# Nanobody mutants against a bacterial acylphosphatase

Target, bacterial acylphosphatase: MENNQITVHGRVQGVGFRAATKQIAEQIGVSGWVKNQPDGTVLIEAEGEHGKLQEFIKKIDEGPTPFSKVEALDVKNKSEMNNYKKFKVVQ

Starting nanobody, numbered sequentially: EVQLVESGGGLVQPGRSLTLSCAASGFTFRKASMGWYRQAPGKQRELVAAIRGTLIFYADSVKGRFTISRDNAKNSIYLQMNSLRPEDTALYYCAAWDRSVSNEDYWGQGTQVTVSS

Backbone model:
């Protein structure tokens, strides 16, 4: 079980990104949350097994909606677990 | 040269339907992302619906009422707009993007949809 904080850069707001991220998280089996940030990025905190998190990050990087342009992902492995029960869209 | 040509806009009463069309040329159509944006007076342009292959997106405000489709043989996408409301009134733009070629979006000139009694 791991916790990753992921910052997604690109055209990732106003293109259905957060809703699609939640659907992907539920399908793969990771928990956490996703939100838009004021600087135009999307912030994700995702918890799950290592292989599931790798699968999740790959799907996000590919652009989960037709008009998503993912230009960069910053992934940080956090040492502390929050033990989220589900995956939520925040704001 | 890329061209996107919209058609099908008009004035309709609330509750009625319209179909918008966008004919595309000058790029490899089958792999591109294509979609519809709209802009109402005094508002920012918003993505309404988009399609790439089998991947489809709808804005929450139009889910269940609008349907996007594509016809690769005609290099065209369509937006079927049912149960139209006054708040759907906007200039509707066809947009296209092919990430394998460029980060640039291509835009049509827009077609006006007005929903009014």
């Amino acid at each position: 079980m791991e916790n990753n904080q992921i910052t997604v850069h690109g055209r990732v707001q106003g293109v259905g990104f957060r809703a699609a991220t939640k659907q992907i998280a539920e399908q793969i089996g990771v928990s956490g949350w996703v939100k838009n940030q004021p600087d135009g990025t999307v912030l994700i905190e995702a918890e799950g097994e290592h292989g599931k998190l790798q699968e999740f990050i790959k799907k996000i990087d590919e652009g989960p909606t037709p008009f998503s342009k993912v230009e960069a992902l910053d992934v940080k492995n956090k040492s502390e677990m929050n033990n989220y029960k589900k995956f939520k869209v925040v704001q | 040269e890329v061209q996107l040509v919209e058609s099908g806009g008009g004035l309709v009463q609330p509750g009625r339907s319209l179909t918008l069309s966008c004919a595309a040329s000058g790029f490899t159509f089958r792999k591109a992302s294509m979609g519809w944006y709209r802009q109402a007076p005094g508002k920012q342009r918003e993505l309404v619906a988009a399609i790439r292959g089998t991947l489809i997106f709808y804005a929450d405000s139009v889910k269940g009422r609008f349907t996007i489709s594509r016809d690769n043989a005609k290099n065209s996408i369509y937006l079927q707009m049912n149960s139209l409301r006054p708040e759907d009134t906007a200039l509707y733009y066809c947009a296209a993007w092919d990430r394998s070629v460029s980060n640039e979006d291509y835009w049509g000139q827009g077609t006006q949809v007005t929903v009014s009694s």

Every structure and binding outcome described here came from computation rather than experiment.

## CDR3 and CDR1

The first mutation, Trp97Asp, replaced a CDR3 ring that lay against target Phe67, Ser68 and Lys69. Per the model, it probably enhanced recognition of the target, and the mutant became the incumbent. Asp97 formed salt bridges with target Arg11 and Lys69 and still touched Phe67, while binder Tyr37 gained a hydrogen bond to the backbone of target Gly14. Charge pairing may have helped, as may the resettling of the interface once the bulky ring was gone.

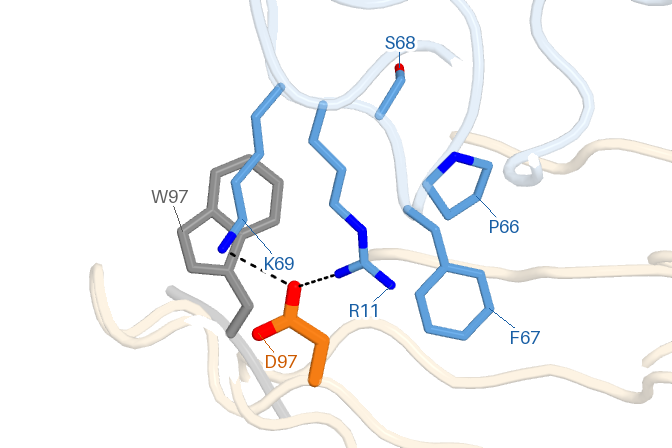
Trp97Asp beside target Arg11, Phe67 and Lys69, with the old side chain gray, the new one orange and target residues blue. In every panel, a dashed line is a polar contact in that particular model; the text counts only contacts that most of the models share.

Ser33Trp and Met34Tyr were combined in CDR1. Ser33 had hydrogen-bonded to the backbone of target Pro66 and nestled against Pro66 and Phe67, whereas Met34 only grazed Phe67. Predicted binding worsened greatly. No reliable complex emerged, plausibly because tryptophan overfilled the serine's space, although neither mutation was tested alone.

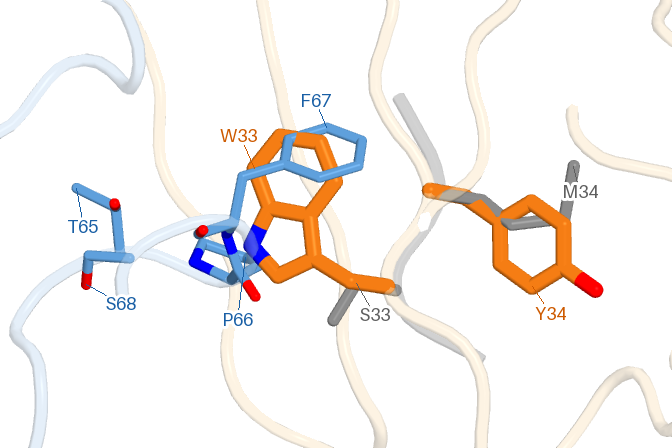
Ser33Trp and Met34Tyr, laid onto the incumbent's pose near target Pro66 and Phe67.

Asp97Gly and Ser102Gly removed the salt-bridging aspartate and a serine that brushed target Lys69. The modelled interaction kept about the strength of the incumbent, which was retained. Gly97 scarcely reached target Phe67, Gly102 made no stable contact, and binder Arg99 gained a hydrogen bond to the backbone of target Ser68. The salt bridges from position 97 thus appeared dispensable.

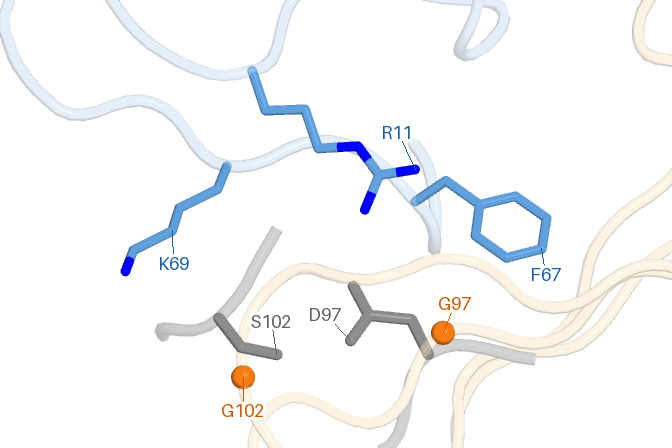
Asp97Gly and Ser102Gly with target Arg11, Phe67 and Lys69.

Met34Ile and Ala96Arg changed two residues in marginal contact with target Phe67. Engagement with the target was predicted to fade sharply. Both new residues stayed marginal, but Asp97 lost its salt bridge to target Lys69. Because these positions usually face the nanobody's interior, disturbed support for the loops was a possible cause.

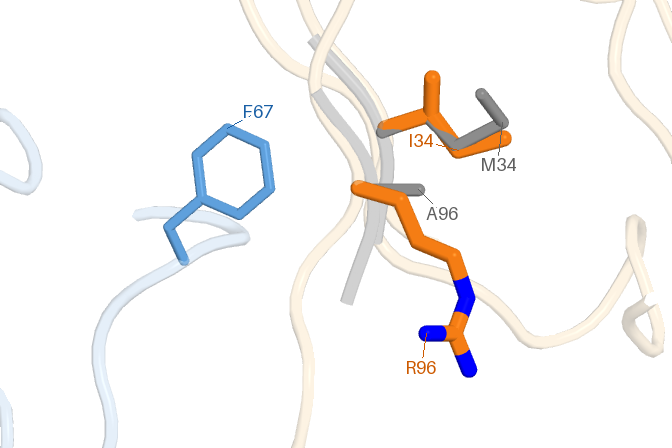
Met34Ile and Ala96Arg near target Phe67.

## CDR2 and the base of CDR3

Arg52Asp reversed the charge of a CDR2 residue that rested on target Pro66 and hydrogen-bonded to its backbone. The mutant was expected to bind far less readily. It could not be placed on the target with confidence; the carboxylate may have been repelled by the target loop's backbone oxygens and nearby Glu62.

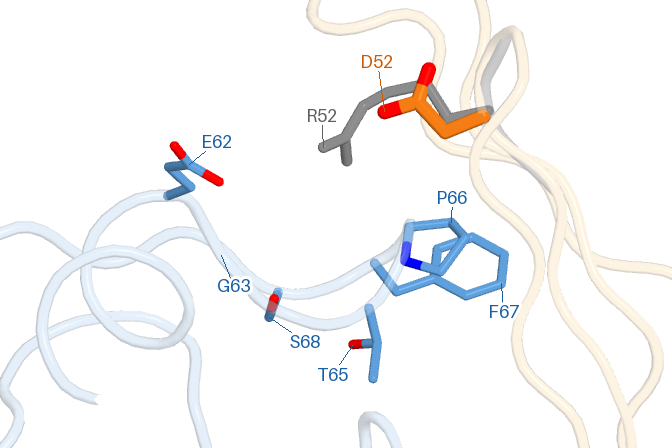
Arg52Asp, laid onto the incumbent's pose near target Glu62, Gly63 and Pro66.

Asp105Asn neutralized a CDR3 residue that formed a salt bridge with target Arg11. According to the model, recognition probably improved, and this mutant, still carrying Asp97, became the incumbent. Asn105 hydrogen-bonded to target Arg11 and leaned on Phe67, and the backbone of binder Asn103 also bonded to Arg11. A neutral amide presumably suited the aromatic neighbor better and eased repulsion from Asp97.

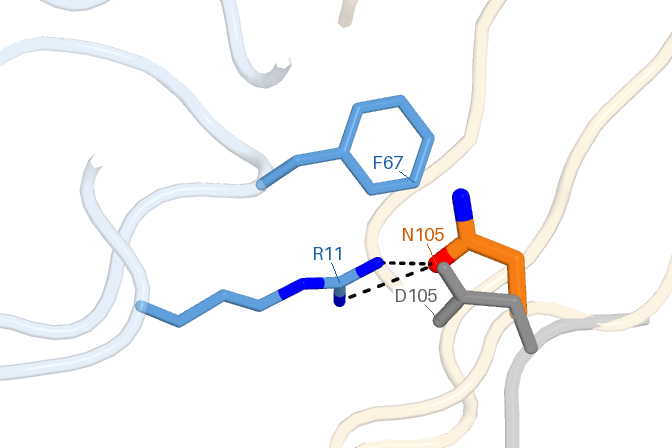
Asp105Asn with target Arg11 and Phe67.

Phe57Tyr was paired with Ser102Pro. Phe57 had covered target Gly16, Ala19, Ala20 and Thr65, and the Ser102 backbone had hydrogen-bonded to target Lys69. Computed binding worsened. Tyr57 kept the ring's contacts, but Pro102 made no lasting contact, and the bonds from Asp97 to target Lys69 and from Asn103 to target Arg11 disappeared. Proline may have distorted CDR3, though a cost from the tyrosine hydroxyl could not be excluded.

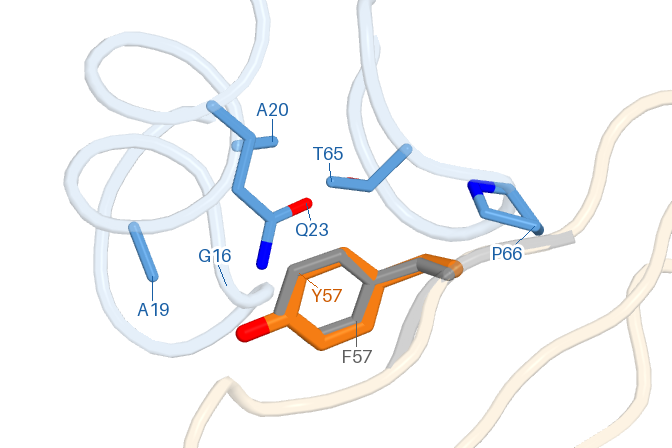
Phe57Tyr with target Gly16, Ala19, Ala20 and Thr65.

Ser102Gly and Glu104Arg altered the same serine and a glutamate with no stable target contact. The predicted interaction roughly matched the incumbent's, and neither mutation was kept. Neither new residue held on to the target, suggesting that the backbone bond to target Lys69 mattered little.

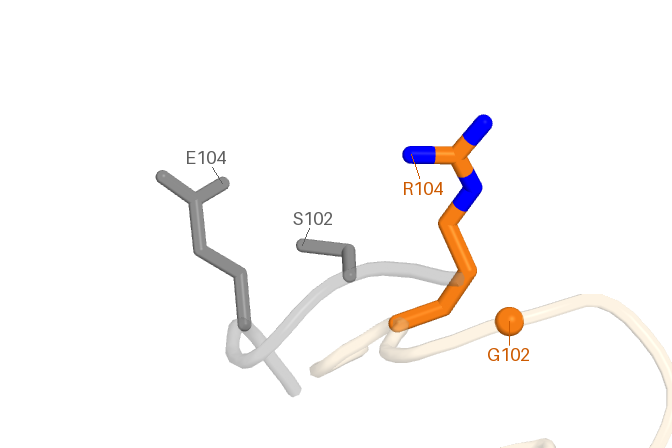
Ser102Gly and Glu104Arg, with the incumbent laid onto the mutant's pose.

## Around target Pro66 and the neighboring helix

Phe57Gln put a polar amide in place of the ring that spanned target Gly16, Thr65 and the helical Ala19 and Ala20. Modelled engagement fell steeply. Gln57 touched only target Thr65 and Pro66. Binder Arg52 gained hydrogen bonds to the target backbone, but Ser33 lost its packing against target Pro66, Tyr37 its bond to target Gly14, and Leu47 its contact with target Val15. The ring probably anchored the binder on a patch of small, largely nonpolar residues.

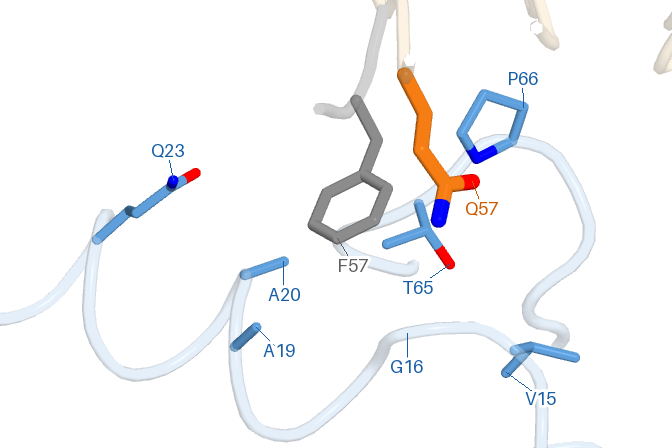
Phe57Gln with target Gly16, Ala19, Ala20, Thr65 and Pro66.

Arg52Gly removed the side chain that lay on target Pro66 and bonded to its backbone. The mutant was predicted to bind about as before, and the incumbent stood. Gly52 only skimmed the proline, so the earlier Arg52Asp penalty likely reflected the added aspartate more than the missing arginine.

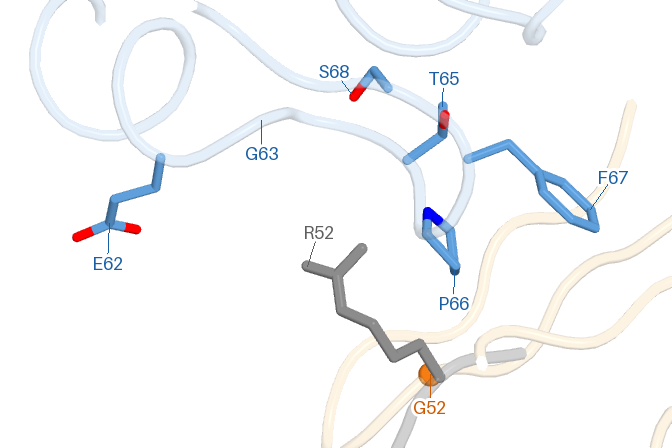
Arg52Gly near target Glu62, Thr65 and Pro66.

Ile51Trp enlarged a CDR2 residue that hardly reached target Pro66. Per the model, it probably impaired recognition. Trp51 remained peripheral, and binder Arg52 gained a hydrogen bond to the backbone of target Thr65. The contacts did not explain the decline.

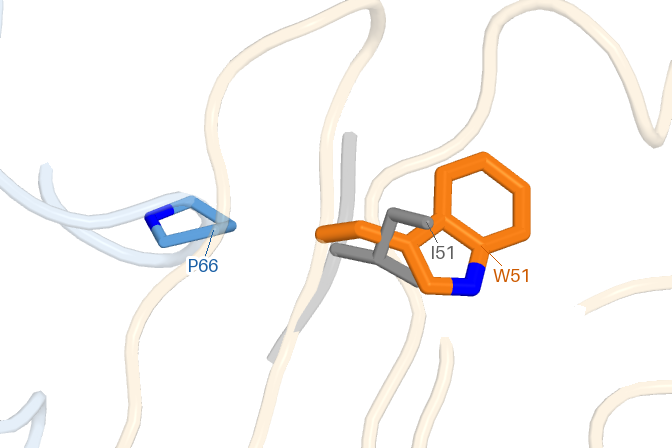
Ile51Trp near target Pro66.

Ser33Met changed only the serine that sat against target Pro66 and Phe67 and bonded to the proline's backbone. Predicted binding became much worse. As with the mutant carrying Trp33, no dependable complex was found, suggesting that this site required a small side chain, perhaps also its hydroxyl.

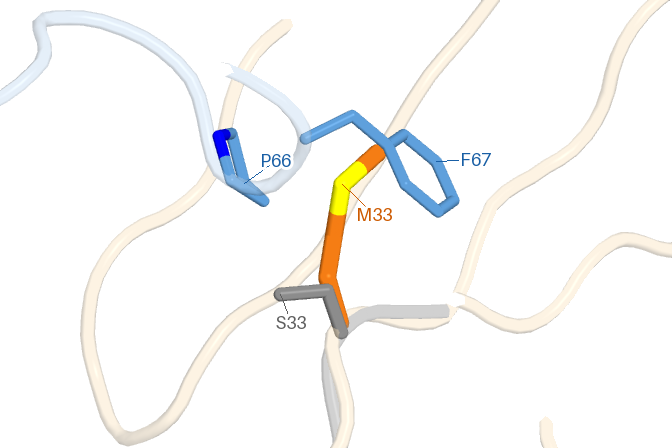
Ser33Met, laid onto the incumbent's pose beside target Pro66 and Phe67.

Leu55Val and Tyr58Arg replaced a leucine lying on target Thr65 and Pro66 and a tyrosine whose backbone hydrogen-bonded to target Gln23. The computed interaction lost much strength against the incumbent. Val55 reached only target Pro66, and Arg58 had no persistent contact. Either the reduced nonpolar cover or the lost bond could have contributed.

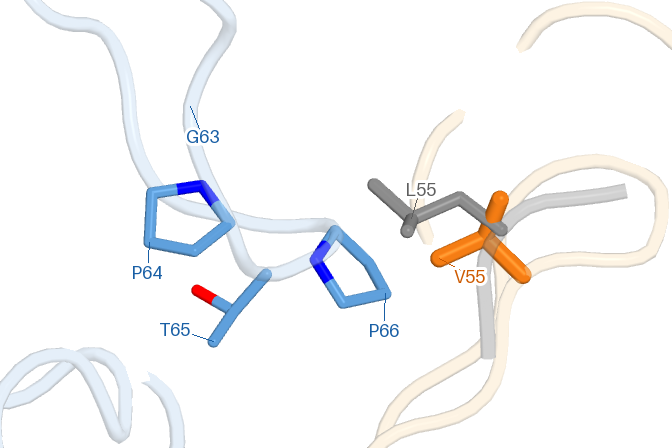
Leu55Val with target Thr65 and Pro66.

Tyr58Phe removed just the hydroxyl from the residue bonded to target Gln23. Engagement likely remained steady in the model, and the incumbent was unchanged. Phe58 preserved the backbone bond, so the hydroxyl seemed unnecessary.

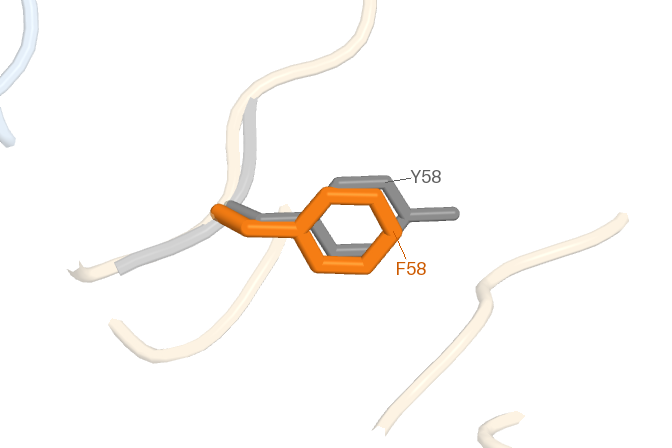
Tyr58Phe, with no target residue close enough to be drawn.

Ile51Tyr introduced another aromatic residue where isoleucine grazed target Pro66. The mutant was expected to bind less readily. Tyr51 also only grazed the proline, while binder Arg52, Phe57 and Ala95 gained contacts with target Thr65, Pro66 and Phe67, respectively. These gains did not explain the result; both large rings tried here may have strained the packing beneath CDR2.

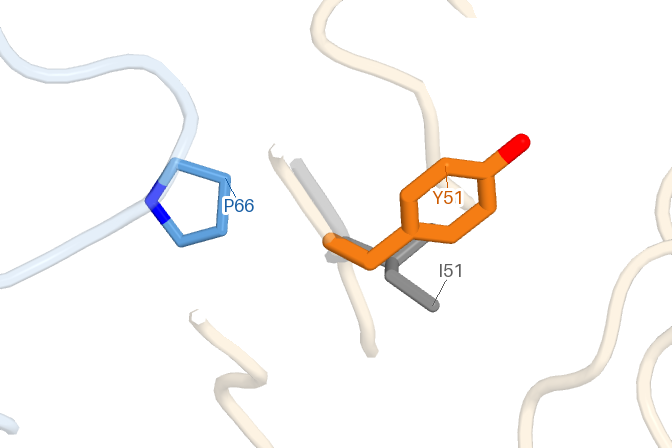
Ile51Tyr near target Pro66.

## The surroundings of target Phe67

Thr28Asp changed a CDR1 residue without stable target contact, and the accompanying Asp97Trp replaced the aspartate that paired with target Arg11 and Lys69 and touched Phe67. Per the model, the pair probably enhanced recognition, and the mutant became the incumbent. Asp28 made no lasting contact, whereas Trp97 spread across target Arg11, Phe67, Ser68 and Lys69, and binder Ala95 regained contact with Phe67. Tryptophan may have fitted better beside Asn105 than beside the original Asp105, but its effect was not separated from that of Thr28Asp.

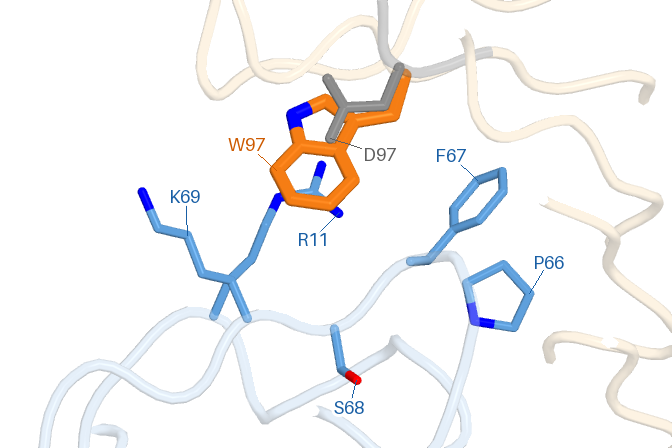
Asp97Trp with target Arg11, Phe67, Ser68 and Lys69.

Ala50Phe and Phe57Asp replaced an alanine tucked against target Pro66 and Phe67 and the ring covering target Gly16, Ala19, Ala20 and Thr65. Predicted binding deteriorated severely. No credible binding geometry was obtained. Crowding at position 50 and a charge on the nonpolar patch beneath position 57 were both plausible causes.

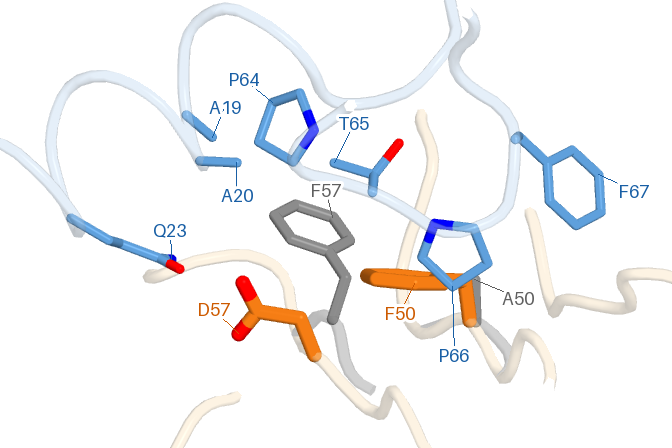
Ala50Phe and Phe57Asp, laid onto the incumbent's pose near target Ala19, Ala20, Pro66 and Phe67.

## The whole interface

The best design was the last incumbent: EVQLVESGGGLVQPGRSLTLSCAASGFDFRKASMGWYRQAPGKQRELVAAIRGTLIFYADSVKGRFTISRDNAKNSIYLQMNSLRPEDTALYYCAAWDRSVSNENYWGQGTQVTVSS

With Trp97 restored, it differed from the start only by Thr28Asp and Asp105Asn. It was predicted to bind far better, with a confidently modelled interface.

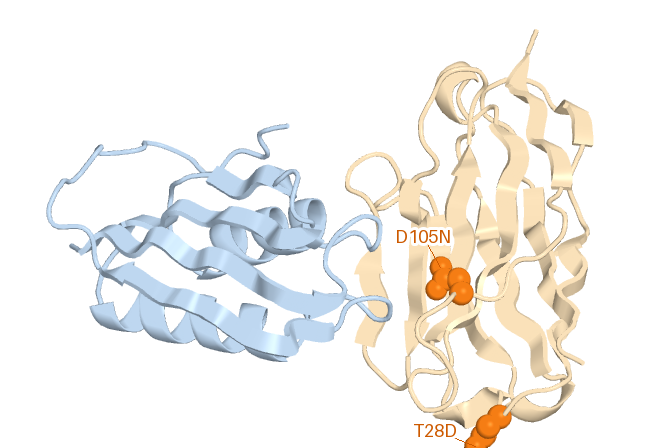
The final complex, with the target pale blue, the binder pale orange and side chains that differ from the start as orange spheres.

The predictions favored a binder that enclosed target Pro66 and Phe67, with small residues at binder positions 33 and 50 and with Tyr37, Leu55 and Ala95 around them. They favored a nonpolar aromatic ring at position 57, over target Gly16, Ala19 and Ala20, and accepted tyrosine or phenylalanine at 58, whose backbone met target Gln23. Near target Arg11 and Lys69, they preferred neutral asparagine to aspartate at 105; the best design paired it with Trp97, although the preference at 97 seemed to depend on context. Arg52 could give way to glycine, and positions 102 and 104 tolerated glycine and arginine together.

The predictions disfavored bulk at 33 or 51, aspartate at 52 and glutamine at 57. Phe50, Val55, Asp57, Tyr57, Arg58, Arg96, Pro102 and replacements of Met34 also warranted caution in the binder, although each was seen only alongside a second mutation.